Engineer: Here is the target, a bacterial Rrf2 family transcriptional regulator: MIKERIVTISTRGRYGVRALLAIAKARRPLSTAKISQMEGISLSYLEQIFNRLKRAGLVKAKRGAQGGFALSRPPAQISIGDVVHTLDGPVTFSHCHKPGQDKPCGRAEICPSRQFWSELENTVNSKLLNTTLEDLTNIETGLIEKKRGTGSAANLF

And here is the starting design, a 72-residue minibinder: PSEEEAIYETQPEAMGMMHEMERLGLATPRFQELFMAFENAFDNDASLEELERLREELAAERERLLEEARNQ

Structure prediction before any mutation:
């Protein structure tokens, strides 16, 4: 019996997307302390995440009493893939490339199933790169309106 | 199995615990910080011994939180 395995974006990646979505919705700089309170993410974890995002040029530190972190570009110009790839790397279903090996499994140059898995990886990574923080805010707004109209709740993120 | 293979096997176990605790609503800030310590050690090529120690600390906190939740 094959056991079910979780295939997922890393915790850093997921938390990074949530943090930047919070900033995008606020339309102003937010401190890591405020985001920690809003999202239930530990402050030290957020500080690590924002250090990486700042080095990648996705956020900028802002000084002053209303300071914190702001997006370096409008939310429509920051993709989910930008965030996830910075924090976690591209999504892969790699199984032929064992850790510590320089090469894929031996006969990879002609492997129809490997080509299919590569195409699936490309599809997933393309979806991430074509979905923006603004797109997520629009999806969230639609779900809130649907919940108010139906009384149902959906947890997207 | 090589030491390198054993190192890479620690990661699915830690990730599984994080996903479980998130699903249960028990991924407290302290639990997240223990998981972050594991992530950082793994990314910095820590020894198998250190990764196993961090995974065990994460597992101990998991058990503590589950027991606390059962008593509520």
């Amino acid at each position: 019996m094959i056991k079910e395995r979780i295939v997922t974006i890393s915790t850093r990646g997921r938390y990074g997307v949530r943090a930047l979505l919070a900033i995008a919705k606020a339309r102003r700089p937010l401190s890591t302390a405020k985001i920690s309170q809003m999202e239930g993410i530990s402050l030290s974890y957020l500080e690590q995440i924002f250090n990486r995002l700042k080095r990648a040029g996705l956020v900028k530190a802002k000084r002053g009493a209303q300071g914190g972190f702001a997006l370096s570009r409008p939310p429509a110009q920051i993709s989910i893939g930008d965030v996830v790839h910075t924090l976690d790397g591209p999504v892969t279903f790699s199984h032929c490339h064992k850790p510590g090996q320089d090469k894929p499994c031996g006969r990879a140059e002609i492997c129809p199933s490997r080509q299919f898995w590569s195409e699936l990886e490309n599809t997933v990574n393309s979806k991430l790169l074509n979905t923006t923080l603004e797109d997520l805010t629009n999806i969230e707004t639609g779900l809130i309106e649907k919940k108010r109209g139906t009384g149902s709740a959906a947890n997207l993120f | 199995p090589s030491e390198e293979e054993a190192i890479y096997e620690t990661q699915p176990e830690a990730m599984g615990m994080m996903h479980e605790m998130e699903r249960l609503g028990l991924a407290t800030p302290r639990f997240q910080e223990l998981f972050m310590a594991f992530e950082n050690a793994f990314d910095n090529d820590a020894s198998l011994e250190e990764l196993e120690r961090l995974r065990e600390e994460l597992a101990a906190e998991r058990e503590r939180l589950l027991e606390e939740a059962r008593n509520q």

Where do they meet?

Analyst: The binder's first helix lies against target residues including Ile6, Thr11, Arg14 and Tyr15. Its second helix runs past the target's loop from Gly40 to Ser42 and on to Ser44, Tyr45, Gln48, Arg12 and Arg52. All structures and binding effects here are computed predictions, not laboratory measurements.

Engineer: What does p.Glu22Trp do to the binder?

Analyst: It is predicted to be severely damaging. Glu22, on the first helix, forms a salt bridge with target Arg14 and hydrogen-bonds to target Tyr15. With tryptophan, the binder has no reliable placement, plausibly because a bulky, neutral ring cannot replace that charge pairing.

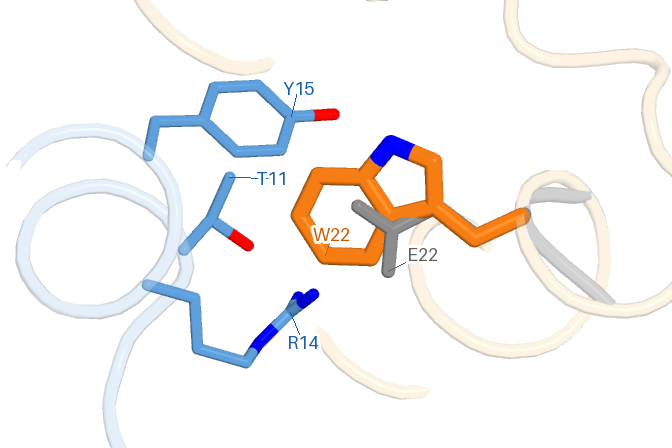
The p.Glu22Trp variant is overlaid on the earlier pose near target Thr11, Arg14 and Tyr15, with the old side chain gray, the new one orange and target residues blue. Only one of the repeated predictions is pictured each time, with dashes for its possible hydrogen bonds; the discussion ignores those that don't recur across predictions.

Engineer: And p.Gln11Tyr together with p.Pro12Gln?

Analyst: The pair is predicted to be advantageous and becomes the current lead. On the first helix, Pro12 only grazes target Arg5, whereas Gln12 hydrogen-bonds to the backbone of target Ile6. Binder position 11 has no stable contact either way. The new bond may help, as may removing a proline from a helix, but neither change is tested alone.

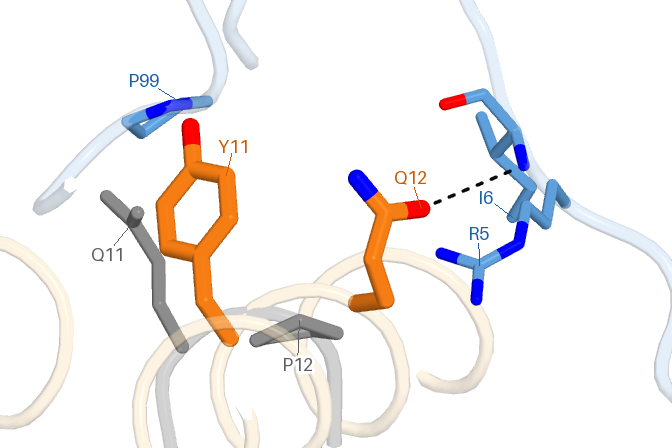
The changes p.Gln11Tyr and p.Pro12Gln appear with target Arg5, Ile6 and Pro99.

Engineer: How about p.Phe35Met, on the second helix?

Analyst: This is predicted to be advantageous, and it joins the current lead. Phe35 rests against target Thr11, which methionine only brushes. However, binder Glu39 gains a hydrogen bond to the Thr11 backbone, and binder Gln32 and Glu33 gain contacts with target Ser42. A slimmer, flexible side chain may let its neighbors settle closer.

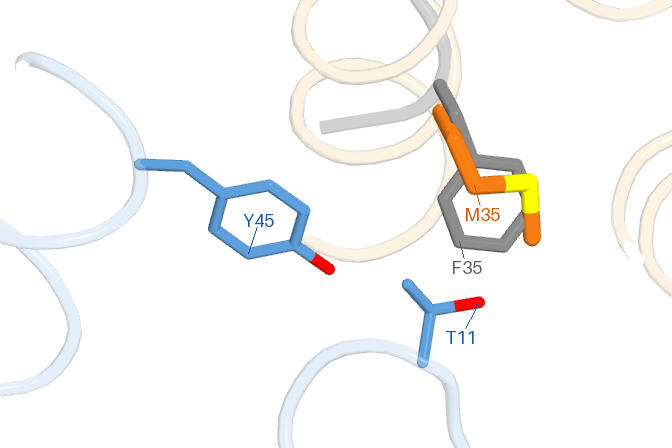
Target Thr11 and Tyr45 are drawn beside p.Phe35Met.

Engineer: What happens with p.Glu39Arg?

Analyst: The reversal is predicted to be highly damaging. Binder Glu39 pairs with target Arg12 and hydrogen-bonds to target Tyr45 and the backbone of Thr11 and Arg12. The variant yields no dependable complex, probably because it puts a positive charge where an acid fits.

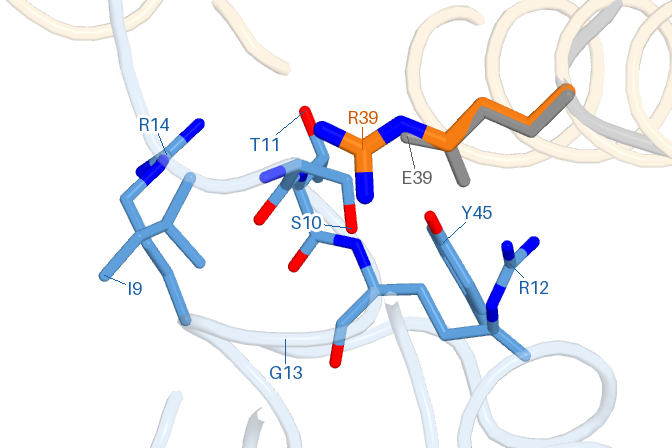
The p.Glu39Arg variant is laid onto the earlier pose near target Thr11, Arg12 and Tyr45.

Engineer: And p.Glu33Thr?

Analyst: That is predicted to be very damaging. From the second helix, Glu33 hydrogen-bonds to target Ser42 and Ser44, while threonine scarcely reaches Ser44. It is likely too short, and it also lacks a carboxylate to accept bonds from the serine hydroxyls.

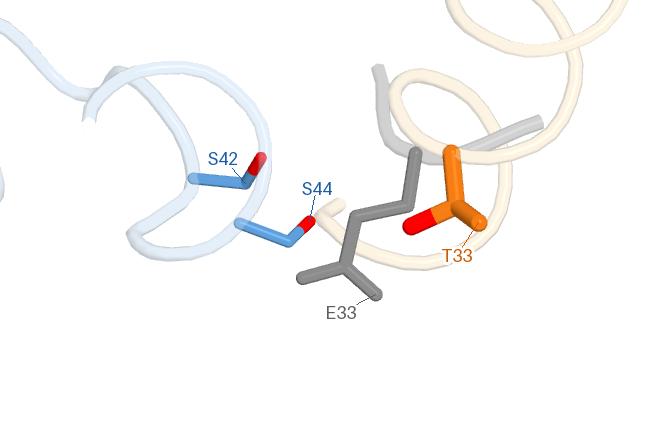
Target Ser42 and Ser44 are shown with p.Glu33Thr.

Engineer: What about p.Glu22Ser?

Analyst: Serine there is predicted to be severely damaging. The salt bridge to target Arg14 disappears, and the hydrogen bond to target Tyr15 fades to a glancing contact. Since small and large neutral residues both fare badly, bulk alone seems not to be the problem.

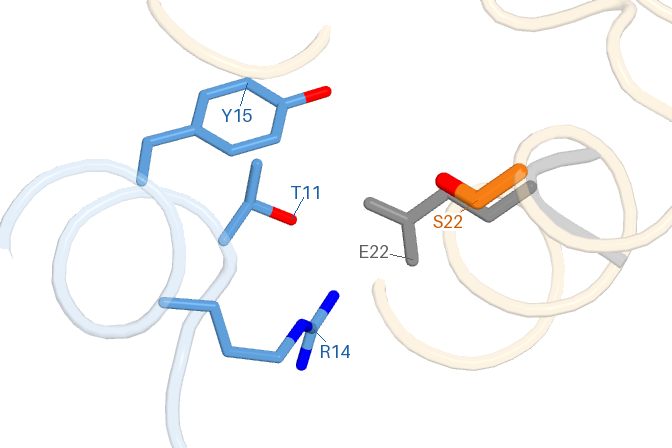
The change p.Glu22Ser appears with target Thr11, Arg14 and Tyr15.

Engineer: Suppose p.Glu5Asp comes with p.Glu22Arg.

Analyst: Together they are predicted to be highly damaging, leaving no trustworthy binding pose. Binder Glu5 has only marginal contact with target Lys98, while Glu22 is the partner of target Arg14. Repulsion between arginines is the likelier cause, though the effects are not separated.

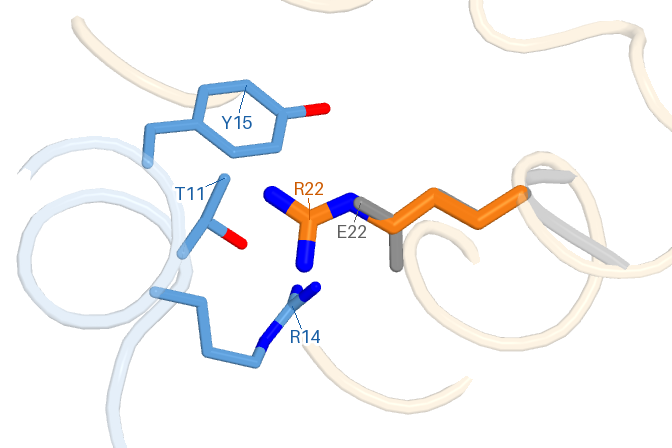
The variant containing p.Glu22Arg is overlaid on the earlier pose beside target Thr11, Arg14 and Tyr15.

Engineer: How does p.Gln32Ser fare?

Analyst: It is predicted to be very damaging. Gln32, on the second helix, nestles among target Tyr15, Ile41, Ser42 and Tyr45 and hydrogen-bonds to the backbone of Gly40 and Ser42. Serine keeps only the bond to Ser42, and binder Asn40 loses its bond to target Arg52. Polarity without length appears insufficient.

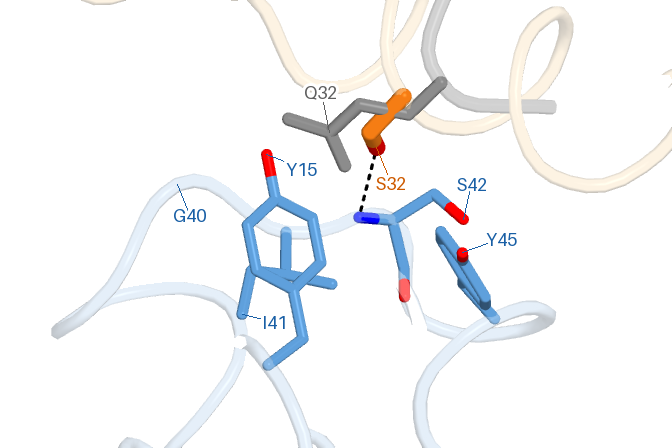
Target Tyr15, Gly40, Ile41, Ser42 and Tyr45 surround p.Gln32Ser.

Engineer: And p.Glu33Gln?

Analyst: This is predicted to be damaging, though less so than threonine. Glutamine keeps the hydrogen bond to target Ser44 but loses contact with target Ser42, as does binder Pro29. Its length matches glutamate's, which suggests that the carboxylate itself matters.

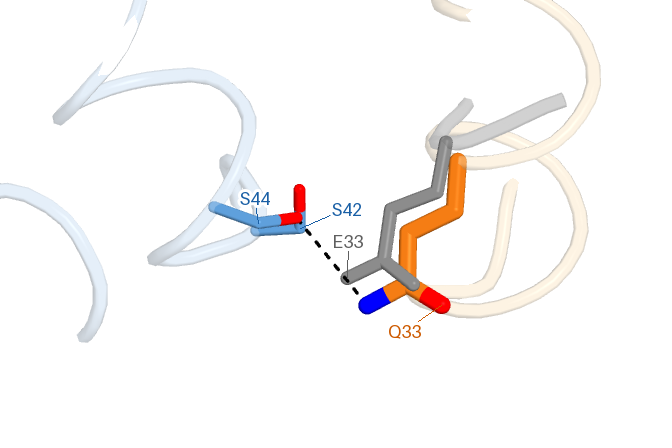
The change p.Glu33Gln is drawn with target Ser42 and Ser44.

Engineer: What does p.Glu13Thr do?

Analyst: It is predicted to be tolerated, with essentially no difference, so the current lead stands. Neither side chain at this first-helix position holds a steady contact with the target, so there is apparently little to lose.

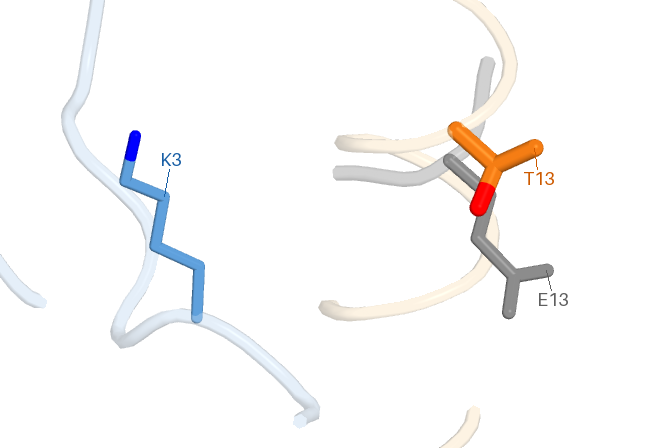
Target Lys3 is shown with p.Glu13Thr.

Engineer: What about p.Met15Gln?

Analyst: Glutamine is predicted to be advantageous, and this variant becomes the current lead. On the first helix, Met15 simply leans on target Ser10. Gln15 keeps that contact and hydrogen-bonds to both the side chain and backbone of target Thr11, so an amide seems to suit this polar patch. Binder His19 also gains contact with target Arg14, although binder Met18 leaves target Tyr15 and binder Glu33 loses its bond to target Ser42.

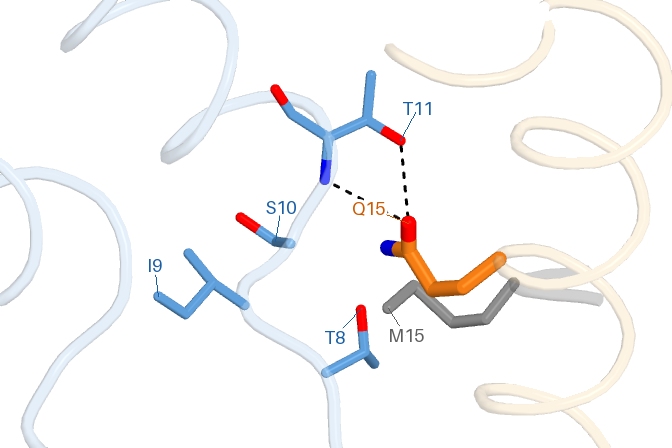
The change p.Met15Gln appears with target Thr8, Ile9, Ser10 and Thr11.

Engineer: And p.Tyr8Lys with p.Gln32Leu?

Analyst: The combination is predicted to be severely damaging. Binder Tyr8 lies against target Arg5, whereas lysine only skims target His95. Leu32 still fits against target Tyr15, Ile41 and Tyr45 but cannot hydrogen-bond to the backbone of Gly40 or Ser42. Packing alone may be inadequate there, though either change could be responsible.

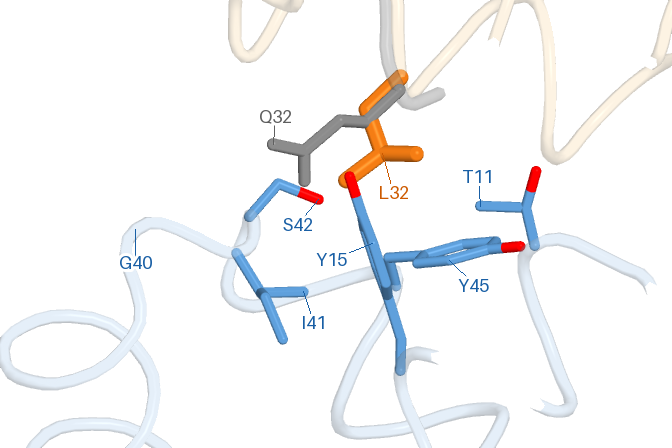
Target Tyr15, Gly40, Ile41, Ser42 and Tyr45 are drawn around p.Gln32Leu.

Engineer: How about p.Gly16Val with p.Asp43Gln?

Analyst: These are predicted to be tolerated, with no clear gain, and are not kept. Gly16 grazes target Ile6, and valine similarly grazes target Arg5 and Val7. On the second helix, Asp43 forms salt bridges with target Arg12 and Arg52. Glutamine hydrogen-bonds to those arginines and to the backbone of target Leu87, which may compensate for the lost charge.

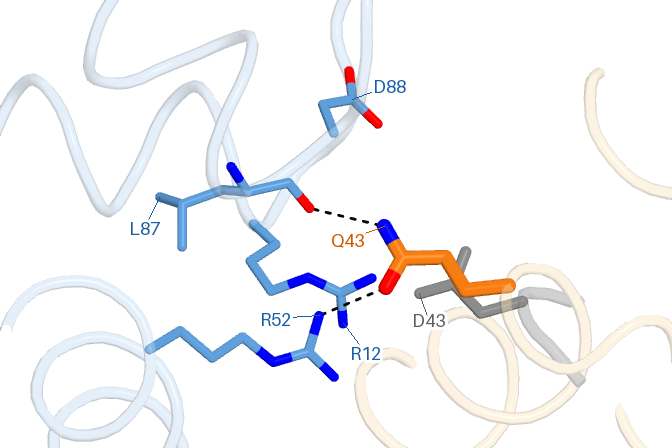
The change p.Asp43Gln is shown with target Arg12, Arg52, Leu87 and Asp88.

Engineer: What does p.Phe42Tyr do?

Analyst: It is predicted to be tolerated, about level with the current lead, which stays. Binder Phe42 has no consistent target contact, and tyrosine just brushes target Lys98, while binder Glu4 loses contact with target His95. The added hydroxyl seems to find no useful partner.

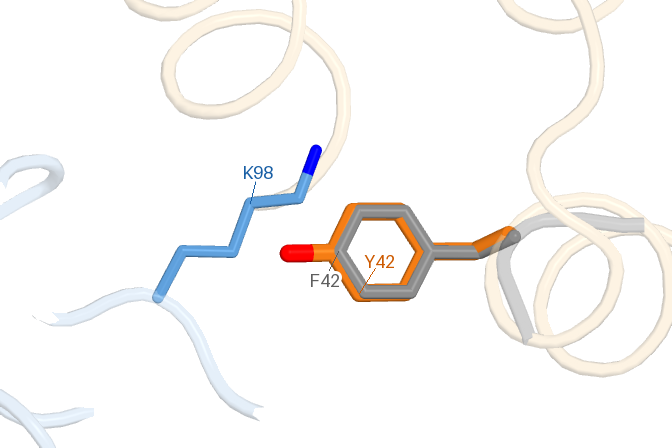
Target Lys98 appears with p.Phe42Tyr.

Engineer: And p.Glu13Gln?

Analyst: That is predicted to be tolerated, making no real difference, and is not carried forward. In the current lead, Glu13 forms a salt bridge with target Lys3, which glutamine gives up. The contact is absent from an earlier lead, so it is probably loose and contributes little.

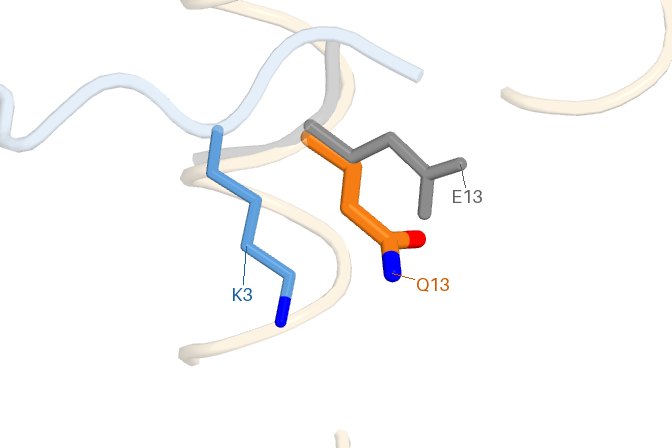
The change p.Glu13Gln is drawn with target Lys3.

Engineer: What about p.Gln15Tyr with p.Gln32Ile?

Analyst: This variant is predicted to be highly damaging, and it has no convincing pose. It removes the binder amides that bond to target Thr11 and to the backbone of target Gly40 and Ser42. A bulky ring and a branched hydrocarbon are presumably poor substitutes, but the blame cannot be divided.

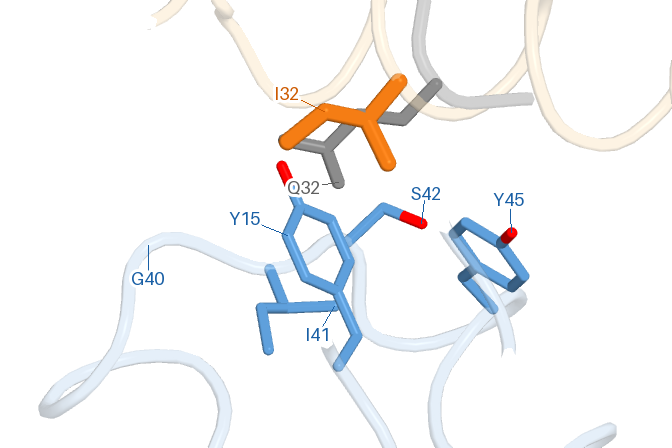
The variant containing p.Gln32Ile is laid onto the earlier pose among target Tyr15, Gly40, Ile41, Ser42 and Tyr45.

Engineer: And p.Met36Phe with p.Asp43Tyr?

Analyst: The pair is predicted to be very damaging. Binder Met36 lies across target Ser44, Tyr45 and Gln48, and phenylalanine loses Ser44. Binder Tyr43 rests on target Arg12 but, unlike aspartate or glutamine, bonds to neither Arg12 nor Arg52. Lost polar bonds or an ill-fitting ring could each explain the result.

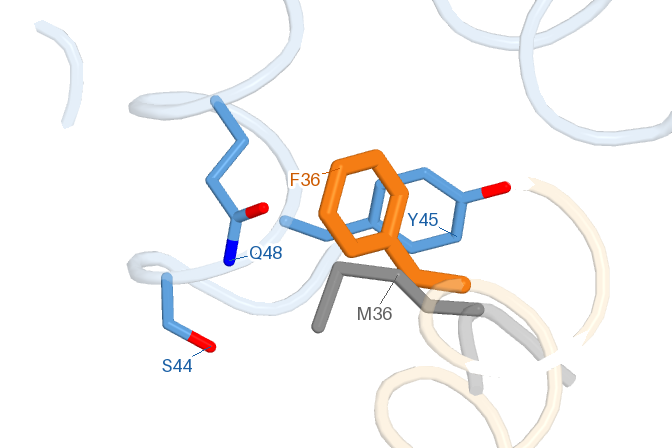
Target Ser44, Tyr45 and Gln48 are shown with p.Met36Phe.

Engineer: Which design comes out best?

Analyst: The one carrying p.Gln11Tyr, p.Pro12Gln, p.Met15Gln and p.Phe35Met. It is predicted to be far better than the start, with a confidently modelled interface. Its sequence is: PSEEEAIYETYQEAQGMMHEMERLGLATPRFQELMMAFENAFDNDASLEELERLREELAAERERLLEEARNQ

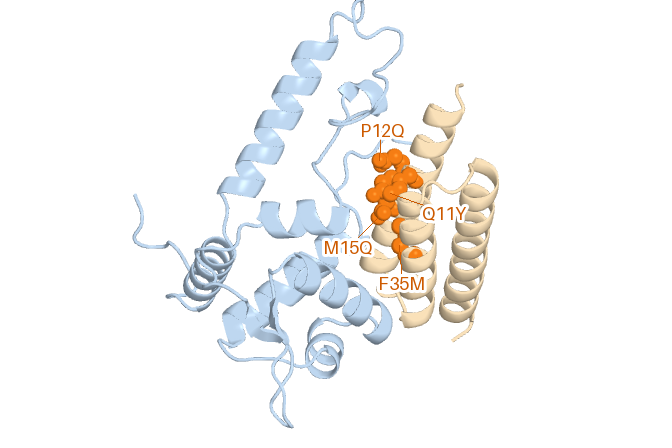
The whole final complex shows the target in pale blue, the binder in pale orange and the side chains that differ from the start as orange spheres.

Engineer: So what does this target want from a binder?

Analyst: The predictions favor acids facing its arginines, above all binder Glu22 at target Arg14 and binder Glu39 at target Arg12. They also favor binder Glu33 beside target Ser42 and Ser44, where even glutamine falls short. Binder position 43 seems to accept an acid or an amide that bonds to target Arg12 and Arg52.

Glutamines suit the target's exposed backbone. Binder Gln32 combines packing with bonds to the loop at Gly40 and Ser42, and binder Gln15 engages target Thr11. Binder Gln12 reaches target Ile6, although its benefit is seen only alongside Tyr11. Flexible methionine is preferred to phenylalanine at binder position 35, and possibly at 36, while binder positions 13 and 42, and perhaps 16, look more forgiving.

The predictions argue against placing positive charges opposite the target's arginines, shortening the side chains at binder positions 22, 32 and 33, and trading well-placed polar groups for hydrophobic bulk.